# Tuning a minibinder against a PilZ domain-containing protein

The target was a PilZ domain-containing protein from an unclassified Polynucleobacter.

Target sequence: MVKSNPLRKSPTPRDRSPRVKATFPVHAKGGAKGMTQDISATGMFLELDANHKPGSIISFWVELDTPGAKMKLVCEAEVVRVEQADGKIKLGTKIINQELQAITE

Starting binder sequence: SEEERRELIKELNRLAWEELLEFYAKTDNEEKRKKFLKGFVEVYREYTEEGKAKSEDDLEEFLREIEEIMDEVLNQ

Folding the sequences together gives this model.
């Protein structure tokens, strides 16, 4: 018997999706590789071995893999912050477009 | 109509991504995340690849199915 709150409606307003710590492989257009550090529906903080400047647009996809289930998130994002530490480049990004895709093996 | 179908799929994809992030926010347990993702992908394919998403009512059903998977996984 289904309980009471049937109304998980499309949320709206200034709804902030959670920001989660998750490390997924990142593959950028042009061949650069990296990993996410944290993710939300509107942004990602990622480590990538390529130079970018704030304001530039990057295209990449994120691997969401487990045995038997594989998806990718295809993204375009604006770089809003660049950090360098330990010889690594980290990018704060604002997601412009994203498309979740299931991958057939 | 073709425009309505395109908008429906865009909404489905937004909802799907948000649900996946919601589950990841509820637990950092890797085995639970993998188990959820497996069930999630199966349902996602039904609604996208197999064409089950035909109206907004179907998107509500999609969300219910995903949330049932969340509950099952978190209670294990």

All structures and changes in binding described here were computed, and none was confirmed by measurement.

## 1. E11V

The E11V variant's predicted affinity stayed about level with that of its parent, the starting design. Position 11, in the binder's first helix, made no lasting contact with the target as either glutamate or valine, which probably explains why removing the charge mattered little. The parent was kept.

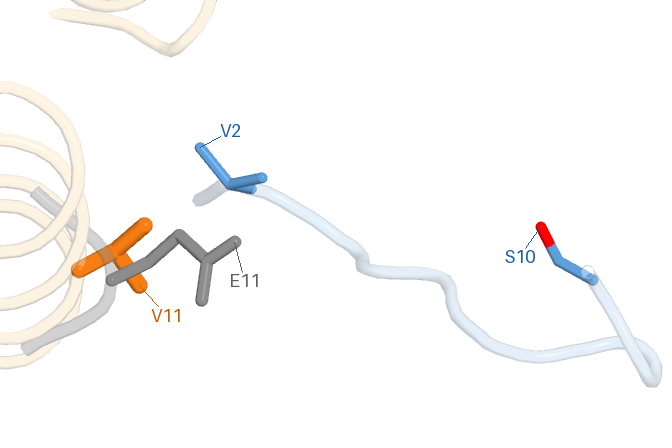
E11V is shown with target V2 and S10, with the old side chain gray, the new one orange and target residues blue. The close-ups each come from a single predicted structure, whose polar contacts are dashed; the text counts only contacts that most of the models share.

## 2. K34E and K38R

As a result of K34E and K38R, predicted affinity increased, and this variant became the parent. Both positions lie in the binder's second helix. K34 had only grazed target T66, whereas E34 rested against it. K38 had brushed target A69, and R38 extended that light contact to T66 and P67, as its broader charged tip might allow.

Elsewhere, binder N13 gained contact with target E99, while binder Y44 lost target A102. A closer fit along target T66 to A69 may explain the gain, but neither mutation could be credited alone.

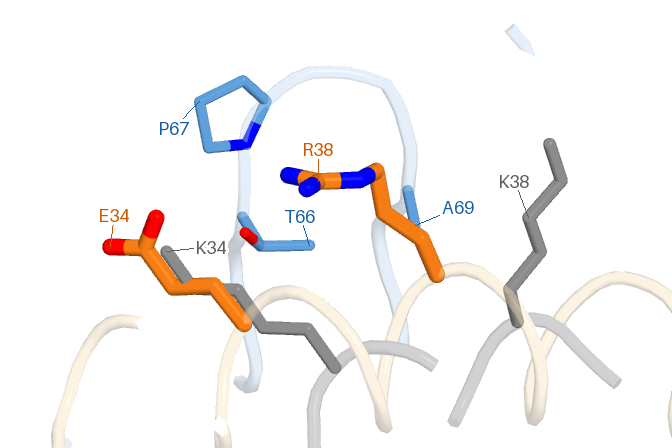
K34E and K38R are shown with target T66, P67 and A69.

## 3. A16G, Y44K, R45E and E49V

The prediction was that A16G, Y44K, R45E and E49V together weakened binding, so the parent stayed. Binder Y44 had lain against target M71 and L100 and hydrogen-bonded to the L100 backbone; lysine kept only the packing against L100. Binder R45 had bonded to the backbone of target I103 and leaned on A102, but glutamate merely skimmed A102.

Binder V49 lost faint contacts with target A102 and T104. G16 still grazed target L100, though glycine tends to loosen helices. The losses at 44 and 45 were plausible causes, but were not isolated.

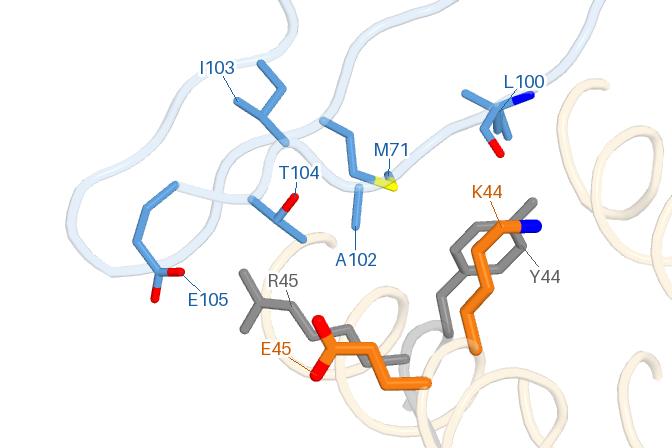
Y44K and R45E are shown with target M71, L100, A102 and I103.

## 4. L21V and E49V

With L21V and E49V, affinity for the target was estimated to be close to that of the parent, which was retained. In the first helix, the shorter V21 still met target I39 and S40 but no longer reached A41. Binder W17 and E18 took up contact with that alanine, and W17 gained a hydrogen bond to the target S40 backbone.

In exchange, W17 lost its packing against target Q98, binder Y24 left target V20, and position 49 gave up its light contacts. These changes may have cancelled out.

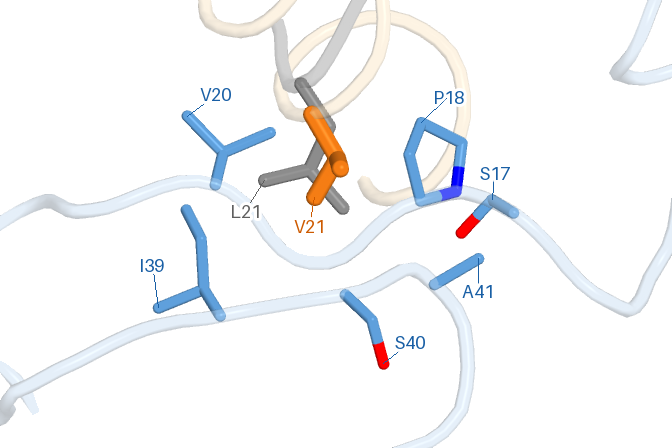
L21V is shown with target I39, S40 and A41.

## 5. N13S and E34H

The computed effect of N13S and E34H on affinity was beneficial, and both were carried forward. In the first helix, S13 preserved the asparagine's hydrogen bond to the target L100 backbone, while losing contact with E99. Binder H34 stayed against target T66 and added a hydrogen bond to it, a natural pairing for histidine and threonine.

Binder W17 and L20 also reached target L64, and binder R38 settled against target G68. Both the new bond and the added hydrophobic contact could have contributed.

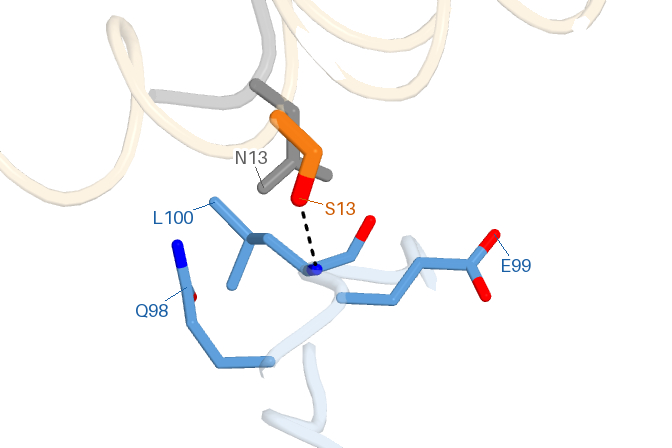
N13S is shown with target Q98, E99 and L100.

## 6. K26L and E67D

The variant carrying K26L and E67D remained roughly level with the parent in modelled affinity and was not adopted. Neither binder position, 26 in the first helix or 67 in the third, engaged the target consistently before or after mutation, so the interface probably felt little difference.

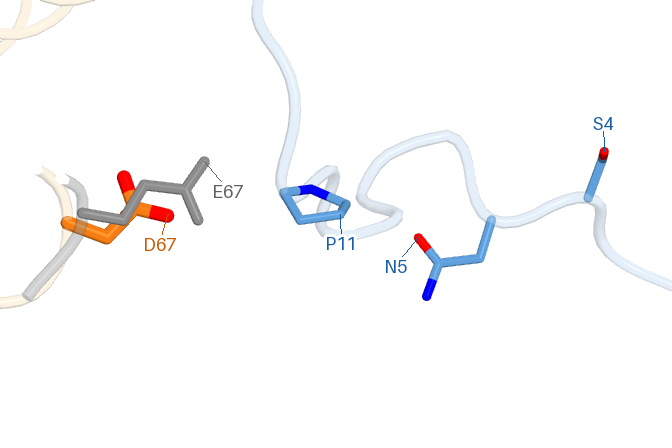
E67D is shown with target S4, N5 and P11.

## 7. R14D, Y44F, E56W and E60N

As a result of R14D, Y44F, E56W and E60N, predicted affinity decreased, and the parent was kept. Binder R14 had bonded to the backbone of target K9 and touched P11; the short, acidic D14 only grazed target Q98. Lacking a hydroxyl, F44 lost the bond to the target L100 backbone, although its ring contacted M71, L100, Q101 and A102.

In the third helix, W56 brushed target P6 and N60 met target L7. Binder K10 and W17 gained hydrogen bonds to target Q98, but binder L20 lost target L64, and R38 lost its hold on target P67 and G68. No single cause could be separated out.

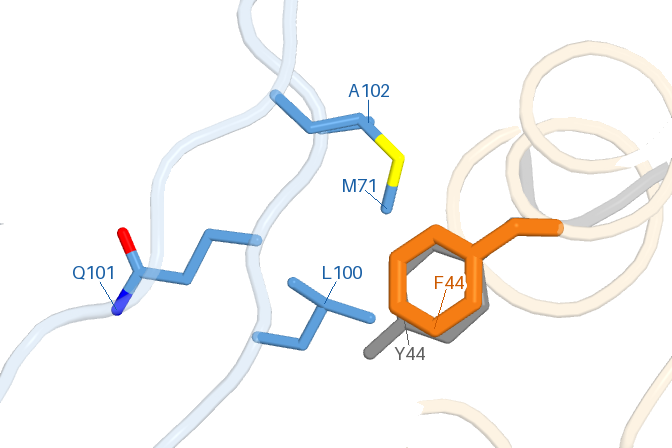
Y44F is shown with target M71, L100, Q101 and A102.

## 8. L37Y and F40M

The expectation from modelling was that L37Y and F40M greatly weakened binding, and both were dropped. In the second helix, L37 had nestled among target L64, T66 and M71. The larger Y37 kept these contacts, added A69 and bonded to the backbones of L64 and M71. Binder M40 retained the phenylalanine's contact with target L100 but lost M71.

The binder also shifted on the target, breaking the bonds from H34 to target T66 and from R38 to target P67. Tyrosine may have been too bulky, or the ring at 40 may have been needed. New hydrogen bonds at one residue did not guarantee a better interface.

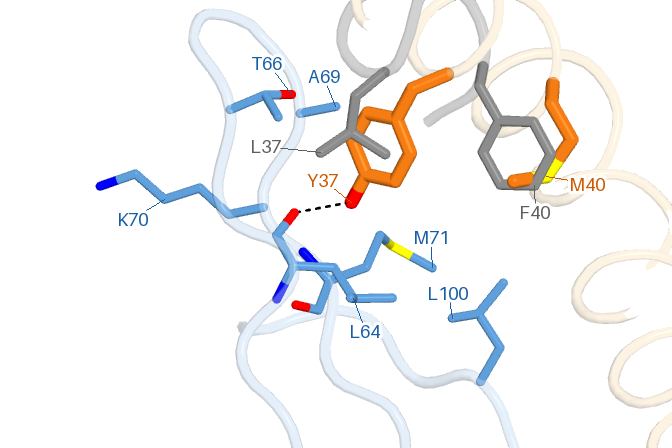
L37Y and F40M are shown with target L64, T66, M71 and L100.

## 9. L21V

The L21V variant's affinity was estimated to be higher than the parent's, making it the new parent. Valine touched target I39 and S40 just as leucine had. The difference appeared one helical turn away, where binder W17 gained target A41 and M44 and a hydrogen bond to the S40 backbone. The smaller neighbour probably let the tryptophan seat more fully.

The same mutation had brought no net gain in variant 4, but there it came with E49V and in a different parent, either of which could have masked its benefit.

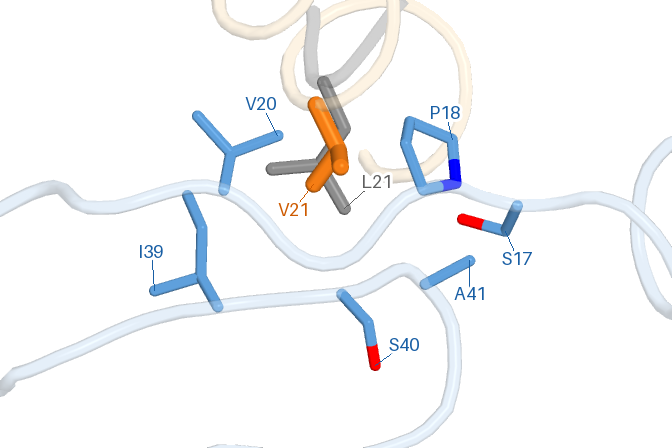
L21V is shown with target P18, I39, S40 and A41.

## 10. A16F

The predicted effect of A16F on affinity was strongly detrimental, so alanine stayed. In the first helix, A16 had only skimmed target L100, while F16 pressed against both L64 and L100. Binder S13 and R14 gained contacts around target Q98, but E18 lost target A41, L20 lost target L64 and V41 lost target A102.

Although phenylalanine suits leucine partners chemically, the ring probably acted as a wedge, taking space that the rest of the interface needed.

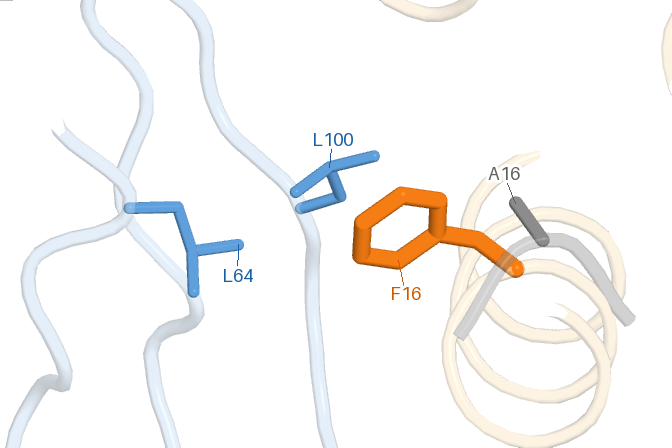
A16F is shown with target L64 and L100.

## 11. V41G

The V41G variant's computed affinity stayed near the parent's, and valine was retained. From the second helix, V41 had contacted target A69, M71 and A102; glycine only brushed the first two. Binder L20 lost target L64 and Y44 lost target M71, while binder R33 gained a bond to the target K21 backbone. The contacts did not readily explain why these losses cost so little.

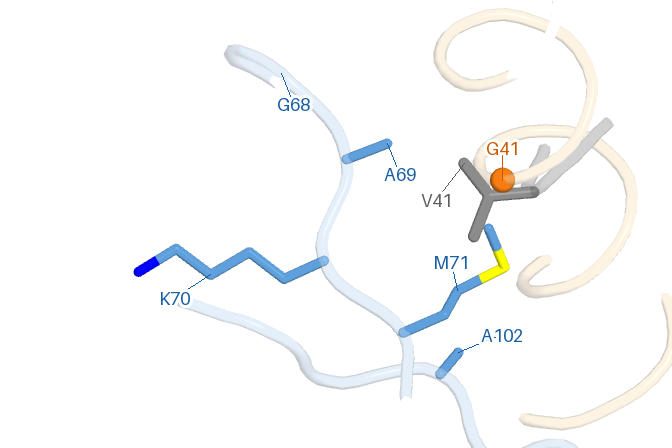
V41G is shown with target A69, M71 and A102.

## 12. E19R, L20I, E50K and E72D

With E19R, L20I, E50K and E72D, predicted affinity increased, and all four entered the parent. In the first helix, E19R removed a salt bridge to target R8, and I20 maintained the leucine's contact with target L64. Binder positions 50 and 72 had no persistent target partner before or after.

Elsewhere, binder S13 gained target E99, R14 gained target Q98 and L37 gained target M71, which binder Y44 released. The branched isoleucine or the more positive overall charge may have helped, but the mutated residues' own contacts did not explain the gain.

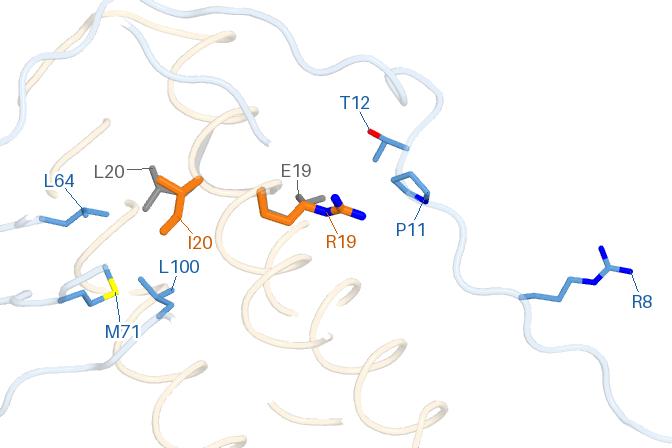
L20I and E19R are shown with target R8, L64, M71 and L100.

## 13. Y44F and V73I

The prediction was that Y44F and V73I left binding essentially unchanged, so the parent stood. Binder F44 lost the hydrogen bond to target L100 but still lay against that residue and reached Q101. Binder I20 lost target L64, and position 73 in the third helix remained out of contact.

The tyrosine hydroxyl therefore seemed dispensable here, which suggested that the decline in variant 7 owed more to its other mutations.

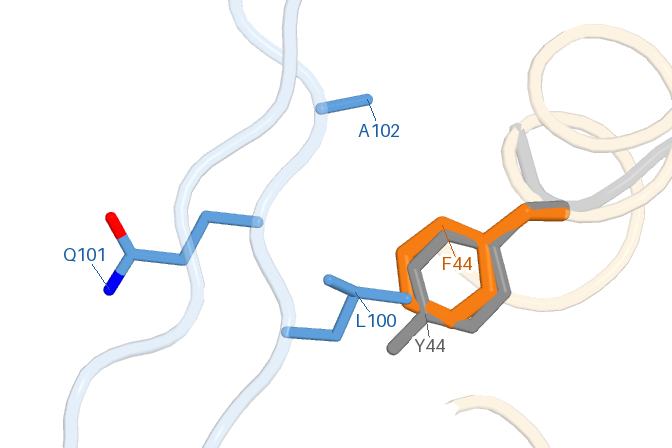
Y44F is shown with target L100, Q101 and A102.

## 14. V21L, H34T, R38Y and R45L

With V21L, H34T, R38Y and R45L, affinity was estimated to be far lower than the parent's, and the variant was discarded. Binder L21 reached target A41, while W17 lost both that contact and its bond to target S40, reversing gains seen in variant 9.

In the second helix, T34 only grazed target T66 and P67. Y38 kept target G68 and L45 kept target A102, but the arginines' bonds to the target P67 and I103 backbones disappeared. Arginine can donate hydrogen bonds to exposed carbonyls at long reach, so losing both probably compounded the disturbance around W17.

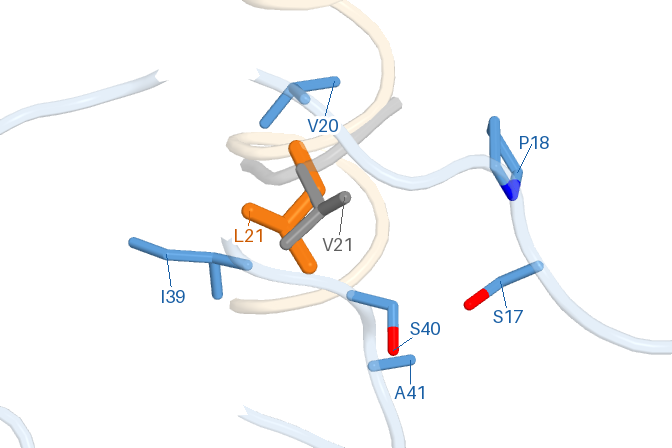
V21L is shown with target I39, S40 and A41.

## 15. E18Y, R33F, L37V and V41I

The modelled effect of E18Y, R33F, L37V and V41I on affinity was detrimental, and none was kept. Binder Y18 retained target A41, adding S40 and a bond to the P18 backbone. F33 met target F24 and L64, where arginine had only brushed V20 and K21. V37 exchanged target M71 for L64 and T66, and I41 kept the valine's partners.

The binder also changed position, with W17 leaving target I39, S40 and A41 for F24 and V62. Displacing the tryptophan may have outweighed the new aromatic contacts.

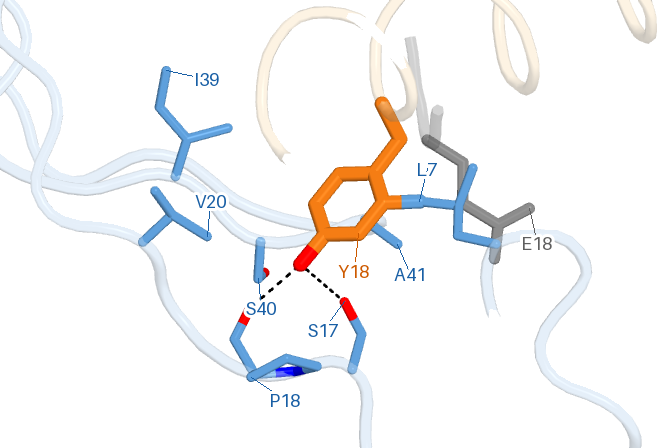
E18Y is shown with target P18, S40 and A41.

## 16. W17D and A25F

The variant carrying W17D and A25F sank far below the parent in predicted affinity and was set aside. Binder W17 had occupied a hydrophobic site formed by target I39, A41, M44, L64 and L73, and bonded to the S40 backbone. The small, charged aspartate touched only target Q98.

Further along the first helix, F25 traded the alanine's contact with target P18 for F24, I39, V62 and L64, and the binder moved. Losing the tryptophan was a likely cause, though the added bulk at 25 could have shared the blame.

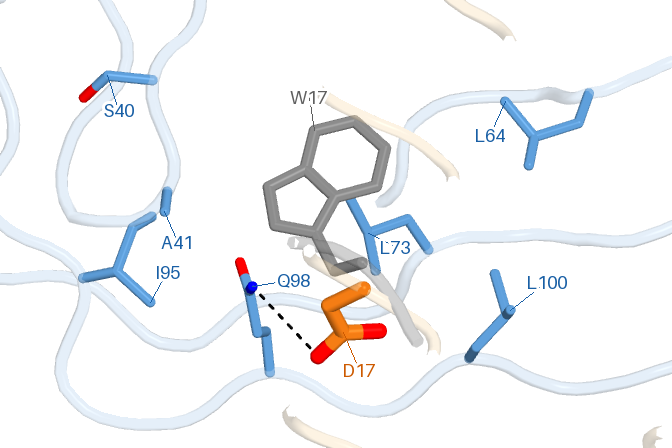
W17D is shown with target S40, A41, L64, L73 and Q98.

## 17. V41A, Y44W, R45K and E67D

As a result of V41A, Y44W, R45K and E67D, computed affinity decreased, leaving the parent in place. Binder A41 kept only target M71. W44 still lay against target L100 and K45 against target A102, but the backbone bonds to target L100 and I103 were gone. Binder D67 grazed target R8, while I20 lost target L64 and L37 lost target M71.

Trimming position 41, losing the hydroxyl at 44 and E67D had each been tolerated before. That pointed to the lysine, the larger ring or the accumulated losses.

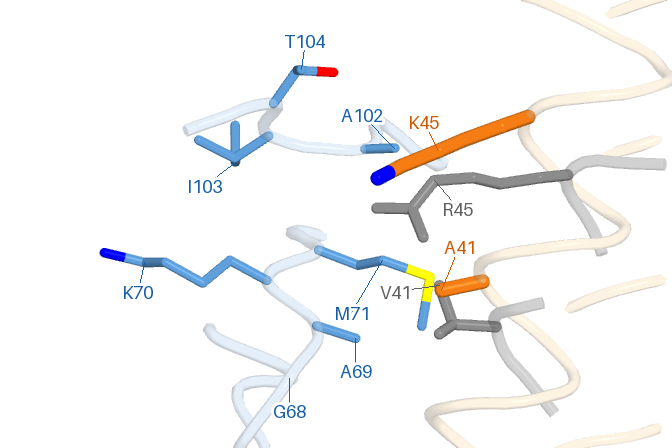
V41A and R45K are shown with target A69, M71, A102 and I103.

## The resulting design

Variant 12 was the best design overall and was predicted to bind far better than the start. It carried N13S, E19R, L20I, L21V, K34H, K38R, E50K and E72D.

Final binder sequence: SEEERRELIKELSRLAWERIVEFYAKTDNEEKRHKFLRGFVEVYREYTEKGKAKSEDDLEEFLREIEEIMDDVLNQ

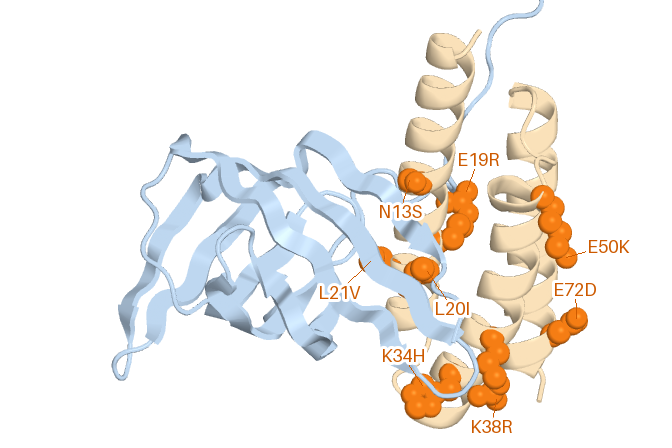
The final complex is shown with the target pale blue, the binder pale orange and side chains that differ from the start as orange spheres.

## What this target wants from a binder

The final, confidently predicted interface rested mainly on two binder helices. In the first, the predictions favored tryptophan at 17, seated among target I39, A41, M44, L64 and L73, with a compact valine at 21 apparently making room. Alanine suited position 16. Binder I20 covered target L64, Y24 met target A22 and F24, and S13 bonded to the target L100 backbone.

In the second helix, the favored design placed hydrophobic L37 and F40 against target M71, histidine at 34 against target T66, and tyrosine at 44 against target L100, where phenylalanine also appeared acceptable. Arginines at 38 and 45 reached the target backbone at P67 and I103. These preferences came from combined mutations and were less certain than those at 16 and 21. Position 41 tolerated even glycine.

The predictions argued against a bulky ring at 16, and against combinations that removed W17, replaced L37 and F40, or gave up the arginines' backbone bonds. Every variant that shifted the binder on the target fared worse in the models, whatever new contacts it made.